# Substitutions in a helical minibinder against a Pseudomonadaceae HEPN domain-containing protein

A single tryptophan, the only one in the target sequence, marked the site studied on this HEPN domain-containing protein from Pseudomonadaceae. It belonged to a largely nonpolar patch bordered by arginines, a histidine and a glutamate. The binder was a helical miniprotein of 66 residues.

Target sequence: MTDIPYQPLFAEPTEDCQREDPFSGPMGFMLGGMFVPTRLELSRQYFDAANLLLDAIKKQRIEDYALTNPALFLFRHALELVLKAILERRPGGAPAGHDLAVLLEHLQGFARDRFNQDVPAWVASRIEEFAAIDPGSTAFRYGKDRYDGKGSKPTSIPEEVYVGLPHLQAVMEELYTALAHAAGRMDNR

Starting binder sequence: MSDIEELLELADELSAGPEDPEEIIRRIREAVQRIREHGSDDEQDEAAFLSALTAFPVARRLARQR

A model of the two together, with the target as the first chain:
Amino acid sequence: MTDIPYQPLFAEPTEDCQREDPFSGPMGFMLGGMFVPTRLELSRQYFDAANLLLDAIKKQRIEDYALTNPALFLFRHALELVLKAILERRPGGAPAGHDLAVLLEHLQGFARDRFNQDVPAWVASRIEEFAAIDPGSTAFRYGKDRYDGKGSKPTSIPEEVYVGLPHLQAVMEELYTALAHAAGRMDNR
Amino acid sequence: MSDIEELLELADELSAGPEDPEEIIRRIREAVQRIREHGSDDEQDEAAFLSALTAFPVARRLARQR
């Protein structure tokens, strides 16, 4: 057979898809409508996914080089989303850009304008250090073999950096948890 | 003094390495709770921002180091 018949990418649920099976996992999930996550909820999804990947690497279920760039991209995207979740409280809403250094500048302005406070140095430095290894917000999205035909340089990490996985998870957990609590307004409890 | 002013003083005391950090953290939680119950929306946002980025990260770090 030389032709593959059309099949929809998203099939209608069958009657067998009713219940999540804790042992085997879910049969499917819903997208869109009332199931669209808030920005904060979406940031948590990316943060948790990055940690699952790093946990798998640490348990030697996969080679540590196989998923490092995806894991860093997921952390990077979680930071972008949680910063925007905080900045949504501004009258003008969250900024449109993706640059973590720019988002940090907005956060510093927000803290000064709204609360007459500075962003703590440990928060700012960790975001700045992450922004430095991803200056175009593209470092973990494309491989070094990307060709654009216009002579553009890849936006990969400019020099070799050692990444200690237990340390990375610890410092990211502190950073993300603090930002997520700020975005969630009060301790929520 | 206001609850926000108290929270700022407690956060400074916690960062300075107090003799009893658990007591300072308890007082911070109590001040945040009073603001949650009685504060204006602006006071609640300020307390959330301050405690989330200053006092509670220190508390979580101390708990992990046991």
């Amino acid at each position: 057979m030389t032709d593959i018949p059309y099949q929809p990418l998203f099939a209608e649920p069958t009657e067998d898809c009713q219940r999540e099976d804790p042992f085997s996992g879910p049969m499917g999930f819903m997208l869109g409508g009332m199931f669209v996550p808030t920005r904060l909820e979406l940031s948590r999804q990316y943060f948790d996914a990055a940690n699952l990947l790093l946990d798998a690497i640490k348990k030697q279920r996969i080679e540590d080089y196989a998923l490092t760039n995806p894991a860093l991209f997921l952390f990077r995207h979680a930071l972008e989303l949680v910063l925007k979740a905080i900045l949504e409280r501004r009258p003008g809403g969250a900024p449109a850009g993706h640059d973590l250094a720019v988002l940090l500048e907005h956060l510093q302005g927000f803290a000064r304008d709204r609360f007459n406070q500075d962003v703590p140095a440990w928060v700012a430095s960790r975001i700045e250090e992450f922004a430095a290894i991803d200056p175009g917000s593209t470092a973990f999205r494309y491989g070094k073999d990307r060709y654009d035909g216009k002579g553009s340089k890849p936006t990969s990490i400019p020099e070799e950096v050692y990444v200690g996985l237990p340390h990375l998870q610890a410092v990211m957990e502190e950073l993300y948890t603090a930002l997520a609590h700020a975005a969630g307004r009060m301790d929520n409890r | 003094m206001s609850d926000i002013e108290e929270l700022l003083e407690l956060a400074d005391e916690l960062s300075a390495g107090p003799e009893d950090p658990e007591e300072i953290i308890r007082r911070i939680r109590e001040a945040v709770q009073r603001i949650r119950e009685h504060g204006s929306d602006d006071e609640q946002d300020e307390a959330a921002f301050l405690s989330a980025l200053t006092a509670f990260p220190v508390a979580r770090r101390l708990a992990r180091q046991r």

All structures and all changes in binding came from computation, and none was measured. In each round a script applied one or more substitutions to the baseline, meaning the best design up to that point.

The starting binder met the target through helix 3. Binder residues D41, D42 and D45 faced target R114 and R185, while binder F49, A52, L53 and P57 covered the nonpolar patch, with P57 against the target tryptophan, W122. Farther along the helix, binder R61 and R64 formed salt bridges with target E174.

## Round 1: D41W+R60H

D41W+R60H weakened the modelled interaction and was not kept. In the baseline, binder D41 had formed a salt bridge and a backbone hydrogen bond with target R185, and binder R60 had rested against target T177 while hydrogen bonding to H181. The variant could not be placed reliably on the target. Tryptophan lacks the charge of aspartate and histidine lacks the reach of arginine, so either substitution could have been responsible.

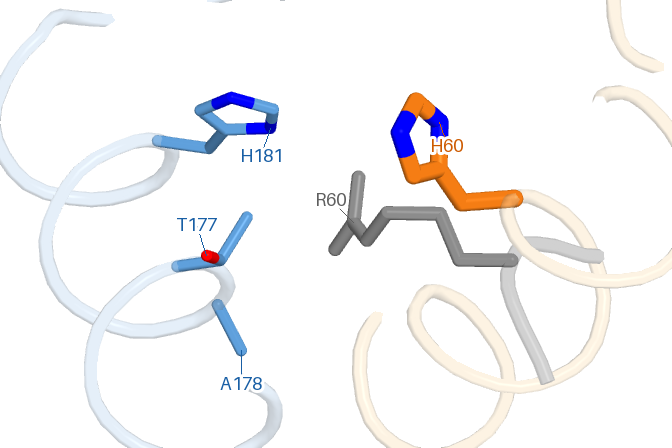
R60H overlaid on the baseline pose, with the old side chain in gray, the new one in orange and target T177, A178 and H181 in blue. Each close-up shows one of several predicted models, with close polar atoms joined by dashes; some don't hold up in repeat predictions, and the text doesn't count them.

## Round 2: L53Q

With L53Q, the predicted interaction became weaker, and the starting design remained the baseline. Binder L53, in the middle of helix 3, had nestled among target P120, A178, L179 and A182. No dependable pose emerged for the glutamine variant. Those target side chains offer no hydrogen-bonding partners, so burying a polar amide among them was probably costly.

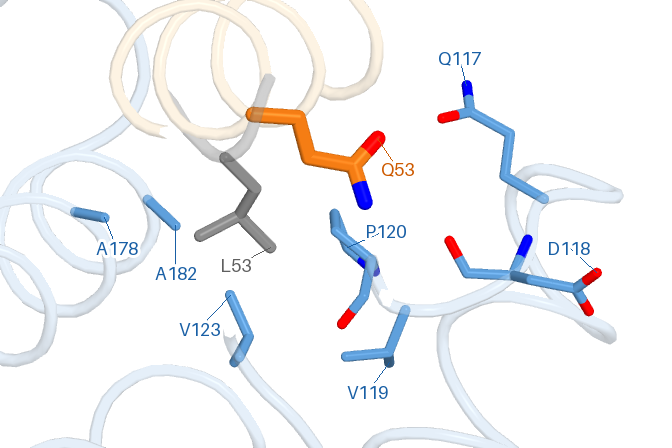
L53Q overlaid on the baseline pose, with target residues including P120, V123, A178 and A182.

## Round 3: D45Q+R60K

The pair D45Q+R60K gave a weaker modelled interaction and was discarded. Binder D45 had lain against target R114 and F115 and formed salt bridges with R114 and R185, which a neutral glutamine cannot make. Lysine preserved the charge of binder R60 but not the guanidinium group, which may have mattered beside target T177 and H181. The variant's placement was uncertain, and the effects of the two substitutions could not be separated.

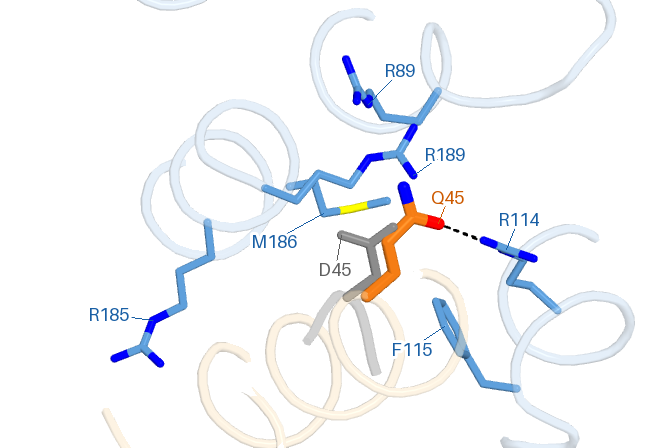
D45Q with target residues including R114, F115 and R185.

## Round 4: L53T

L53T lowered the predicted strength of binding, so leucine stayed. The model did not settle on a trustworthy arrangement for this variant. Threonine is shorter than leucine, carries a hydroxyl and is less suited to a helix. Together with L53Q, the result suggested that the hollow around target P120, A178 and A182 called for a fully nonpolar side chain.

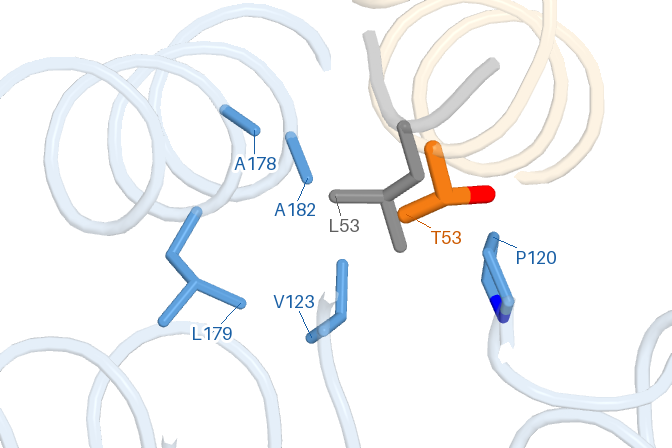
L53T with target P120, V123, A178, L179 and A182.

## Round 5: L8F

L8F left the modelled interaction essentially unchanged and was not adopted. Binder L8, on helix 1, had only grazed target Q117, whereas the larger phenylalanine lay against it. Elsewhere, binder D41 gained a salt bridge with target R189. These additions at the rim of the interface apparently brought no net benefit.

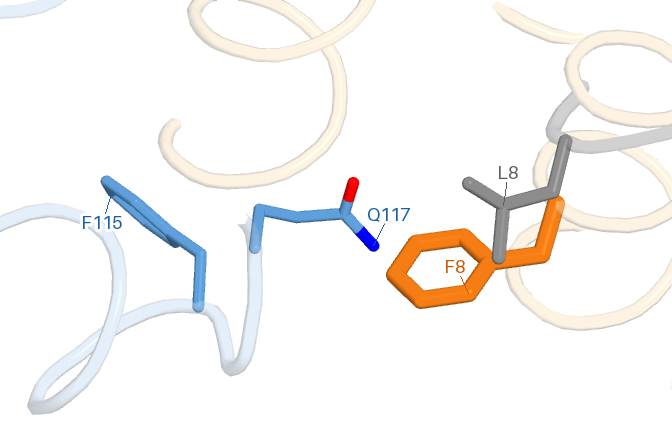
L8F with target F115 and Q117.

## Round 6: D45E

D45E made the modelled interaction much stronger, and the variant became the baseline. Like the aspartate before it, binder E45 formed a salt bridge with target R114 and touched F115, but it no longer packed against R114 or paired with R185. The contacts alone therefore did not explain the gain. Glutamate keeps the negative charge, reaches one methylene farther and is more favorable in a helix, so it may have met R114 with better geometry or steadied helix 3.

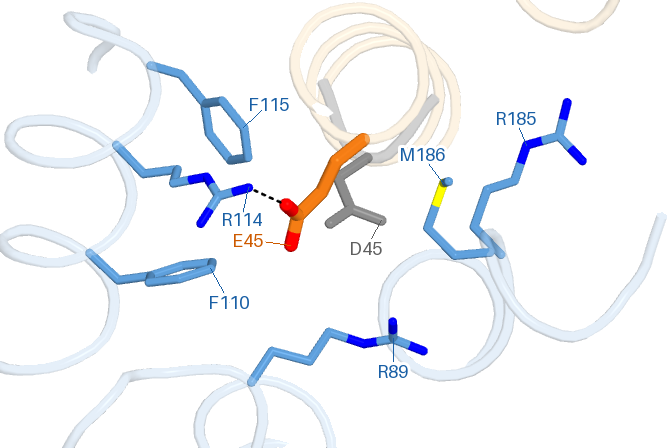
D45E with target residues including R89, R114, F115 and R185.

## Round 7: A52D

Predicted binding became far weaker with A52D, which was rejected. The methyl group of binder A52 had sat against target H181 and A182, and the aspartate variant had no reliable pose. A carboxylate in this close-fitting spot would probably have had to shed its water without a good charged partner, and may also have crowded the target helix.

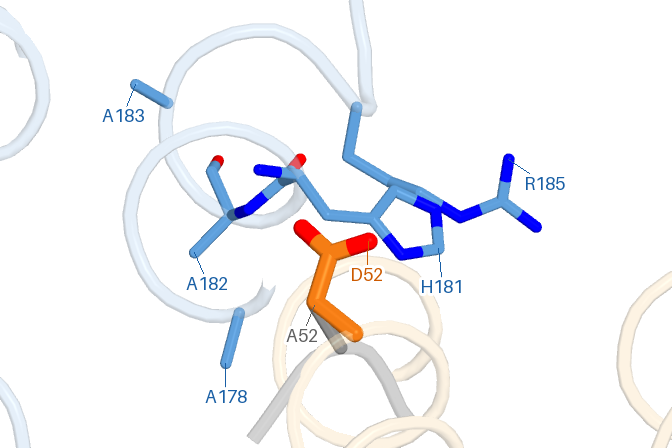
A52D overlaid on the baseline pose, with target residues including A178, H181 and A182.

## Round 8: P57I

P57I sharply weakened the computed interaction, and proline was retained. The ring of binder P57 had lain against target W122, a pairing common in proteins because proline fits well on an aromatic face. The variant's position on the target was left unresolved. Since isoleucine is also nonpolar, the loss more likely reflected shape, either of the side chain or of the local backbone that proline imposed on helix 3.

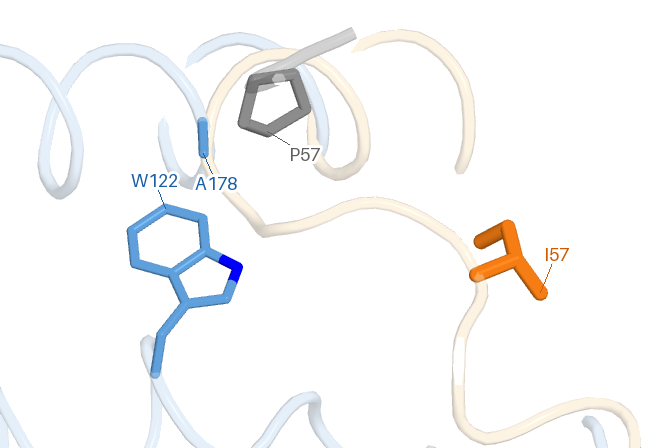
P57I overlaid on the baseline pose, with target W122 and A178.

## Round 9: F56Y

After F56Y, the modelled interaction was much weaker, and the baseline did not change. Binder F56 had leaned on target H181, but no credible pose was obtained with tyrosine. The two side chains differ only by a hydroxyl, which may have lacked room or a hydrogen-bonding partner. The known contacts did not establish why so small a change cost so much.

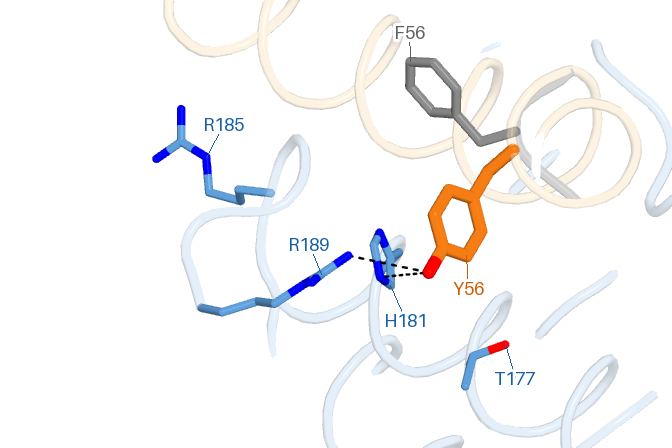
F56Y with target T177, H181, R185 and R189.

## Round 10: A48W+A52S

A48W+A52S greatly strengthened the modelled interaction, and both substitutions joined D45E in the baseline. Binder A48 had touched only target R185, whereas W48 spread across H181, R185 and M186 and hydrogen bonded to the backbone of H181. Binder S52 kept the alanine's contacts with target H181 and A182 and added a hydrogen bond to H181. Binder L8 also came to rest against target Q117.

An indole offers both a broad surface and an NH donor, and serine is small and neutral enough to fit where aspartate apparently could not. Both plausibly helped, but this round did not apportion the gain.

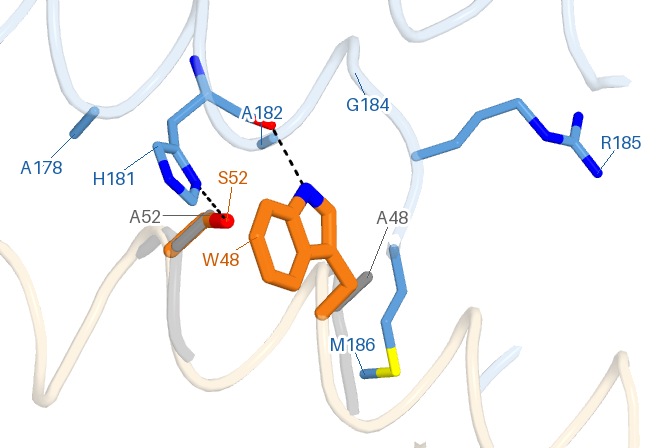
A48W+A52S with target residues including H181, A182, R185 and M186.

## Round 11: S15L

S15L made no appreciable difference to predicted binding and was not carried forward. Binder S15, on helix 1, had made no persistent contact with the target, and leucine merely brushed target P120 and W122. The position was probably too distant for the added nonpolar surface to be usefully buried.

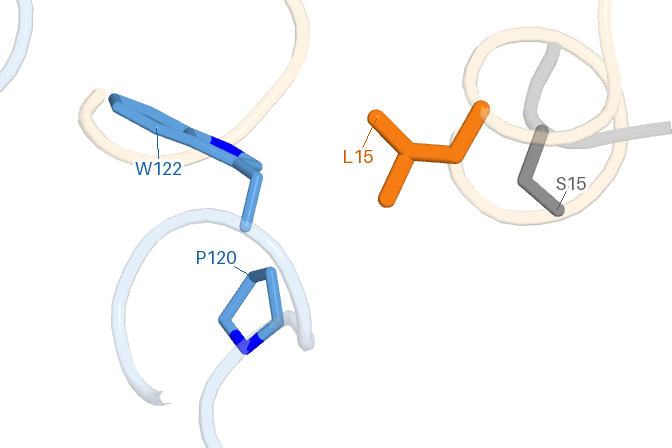
S15L with target P120 and W122.

## Round 12: W48D

W48D produced a weaker modelled interaction, so tryptophan remained. Binder D48 lay against target R185 and formed a salt bridge with it, but gave up the packing against H181 and M186 and the hydrogen bond to the H181 backbone. Binder R36 and Q44 also lost contact with target M186, as did binder L8 with target Q117. R36 now sat against the like-charged target R185, and binder D41 gained a backbone hydrogen bond with target R189.

Charge complementarity thus seemed a poor substitute for broad aromatic packing. Because S52 was present in both designs, the comparison supported a contribution from W48 itself, at least relative to aspartate.

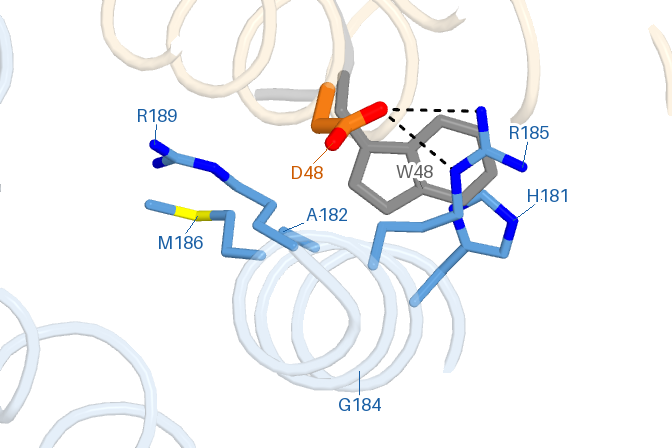
W48D with target residues including H181, R185, M186 and R189.

## Round 13: R61Q

With R61Q, the computed interaction weakened, and the substitution was dropped. Binder R61 had formed a salt bridge with target E174 while lying near the positively charged target R126. Glutamine removed that potential repulsion but kept only a glancing contact with E174. The attraction was apparently worth more than the repulsion cost.

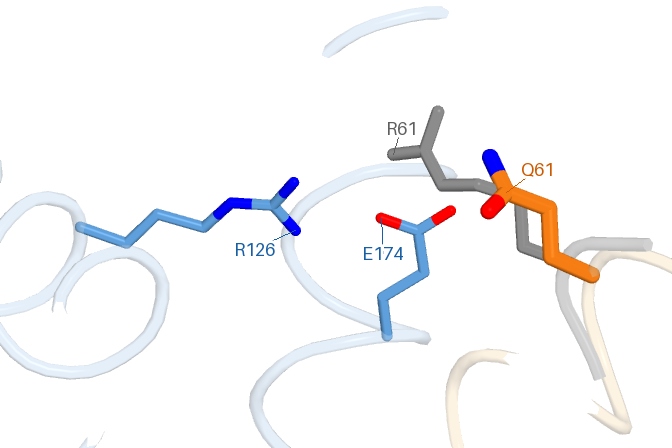
R61Q with target R126 and E174.

## Round 14: L8R

L8R strengthened the modelled interaction and entered the baseline. Binder L8 had been packed against target Q117, whereas arginine scarcely reached it, so direct contacts did not account for the improvement. A charged side chain may have suited a partly exposed position on helix 1, or altered the electrostatics of this acidic binder. Either reading would fit L8F, in which closer packing against Q117 brought no benefit.

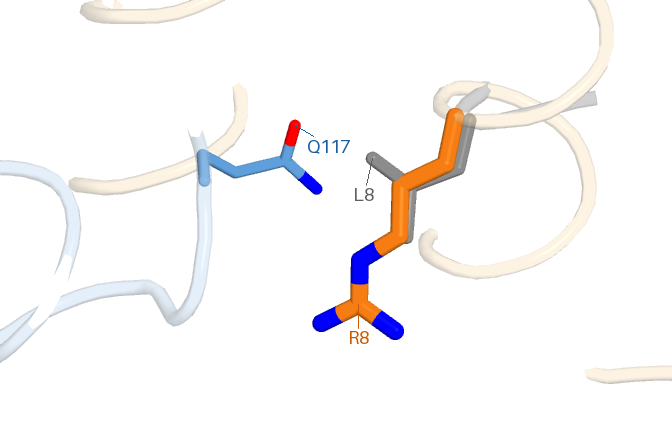
L8R with target Q117.

## Round 15: W48A+R64A

W48A+R64A left the predicted interaction weaker, and neither substitution was kept. Binder A48 still touched target R185 and M186 but lost the packing and backbone hydrogen bond at H181, while binder A64 lost the salt bridge with target E174. Binder R36 and Q44 parted from target M186, binder L53 parted from target A182, and R36 came near the like-charged target R185. Binder E45 gained a salt bridge with target R89 and contact with M186, which evidently did not compensate. The result agreed with a role for W48, although the loss of R64 could also have contributed.

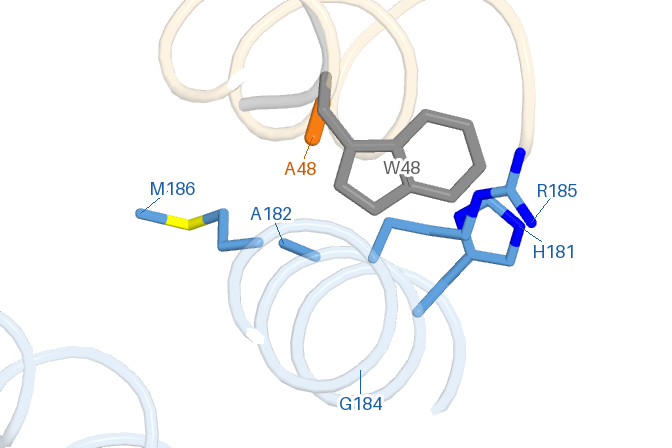
W48A with target H181, A182, G184, R185 and M186.

## The design carrying L8R+D45E+A48W+A52S

The best design in the series was the baseline set in round 14, and its modelled interaction was far stronger than that of the starting binder.

Final binder sequence: MSDIEELRELADELSAGPEDPEEIIRRIREAVQRIREHGSDDEQEEAWFLSSLTAFPVARRLARQR

Its interface was predicted with confidence. Helix 3 supplied most of it, assisted by binder R36 on helix 2, which lay against target M186 and R189 and hydrogen bonded to the backbone of D187.

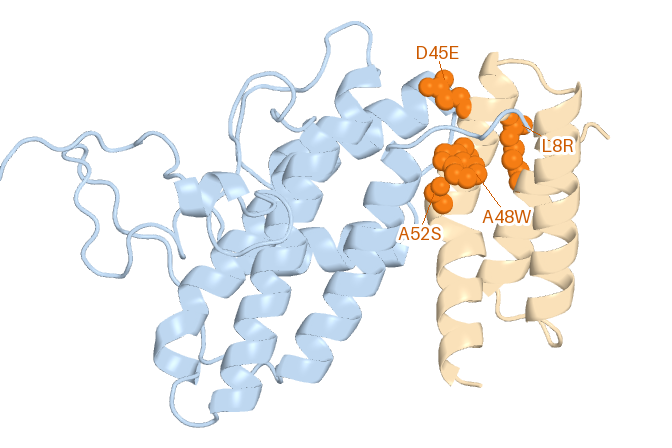
The whole final complex, with the target in pale blue, the binder in pale orange and the side chains that differ from the start as orange spheres.

## What the predictions favored at this site

The predictions favored a helix with a closely fitted, mostly nonpolar center. This comprised binder L53 against target P120, V123, A178 and A182, binder F56 against target H181, and binder P57 against target W122. Binder F49 lay among target L107, F110, A111 and F115, although it was never varied. Around target H181, the preferred combination was a large aromatic hydrogen-bond donor at binder position 48 with a small neutral residue at 52, though serine was never tested alone.

On either side of this center, the models favored complementary charges: glutamate rather than aspartate at binder position 45, facing target R114, and arginine at 61, facing target E174. Binder D42 and R64 joined these respective pairings, but their separate contributions were not established. On helix 1, arginine was preferred at position 8 for reasons that remained unclear, and extra nonpolar bulk at 8 or 15 gave no advantage.

The changes to avoid, according to the predictions, were polar residues at binder position 53, aspartate at 48 and loss of the positive charge at 61. The largest predicted penalties came from aspartate at 52, tyrosine at 56 and isoleucine in place of proline at 57.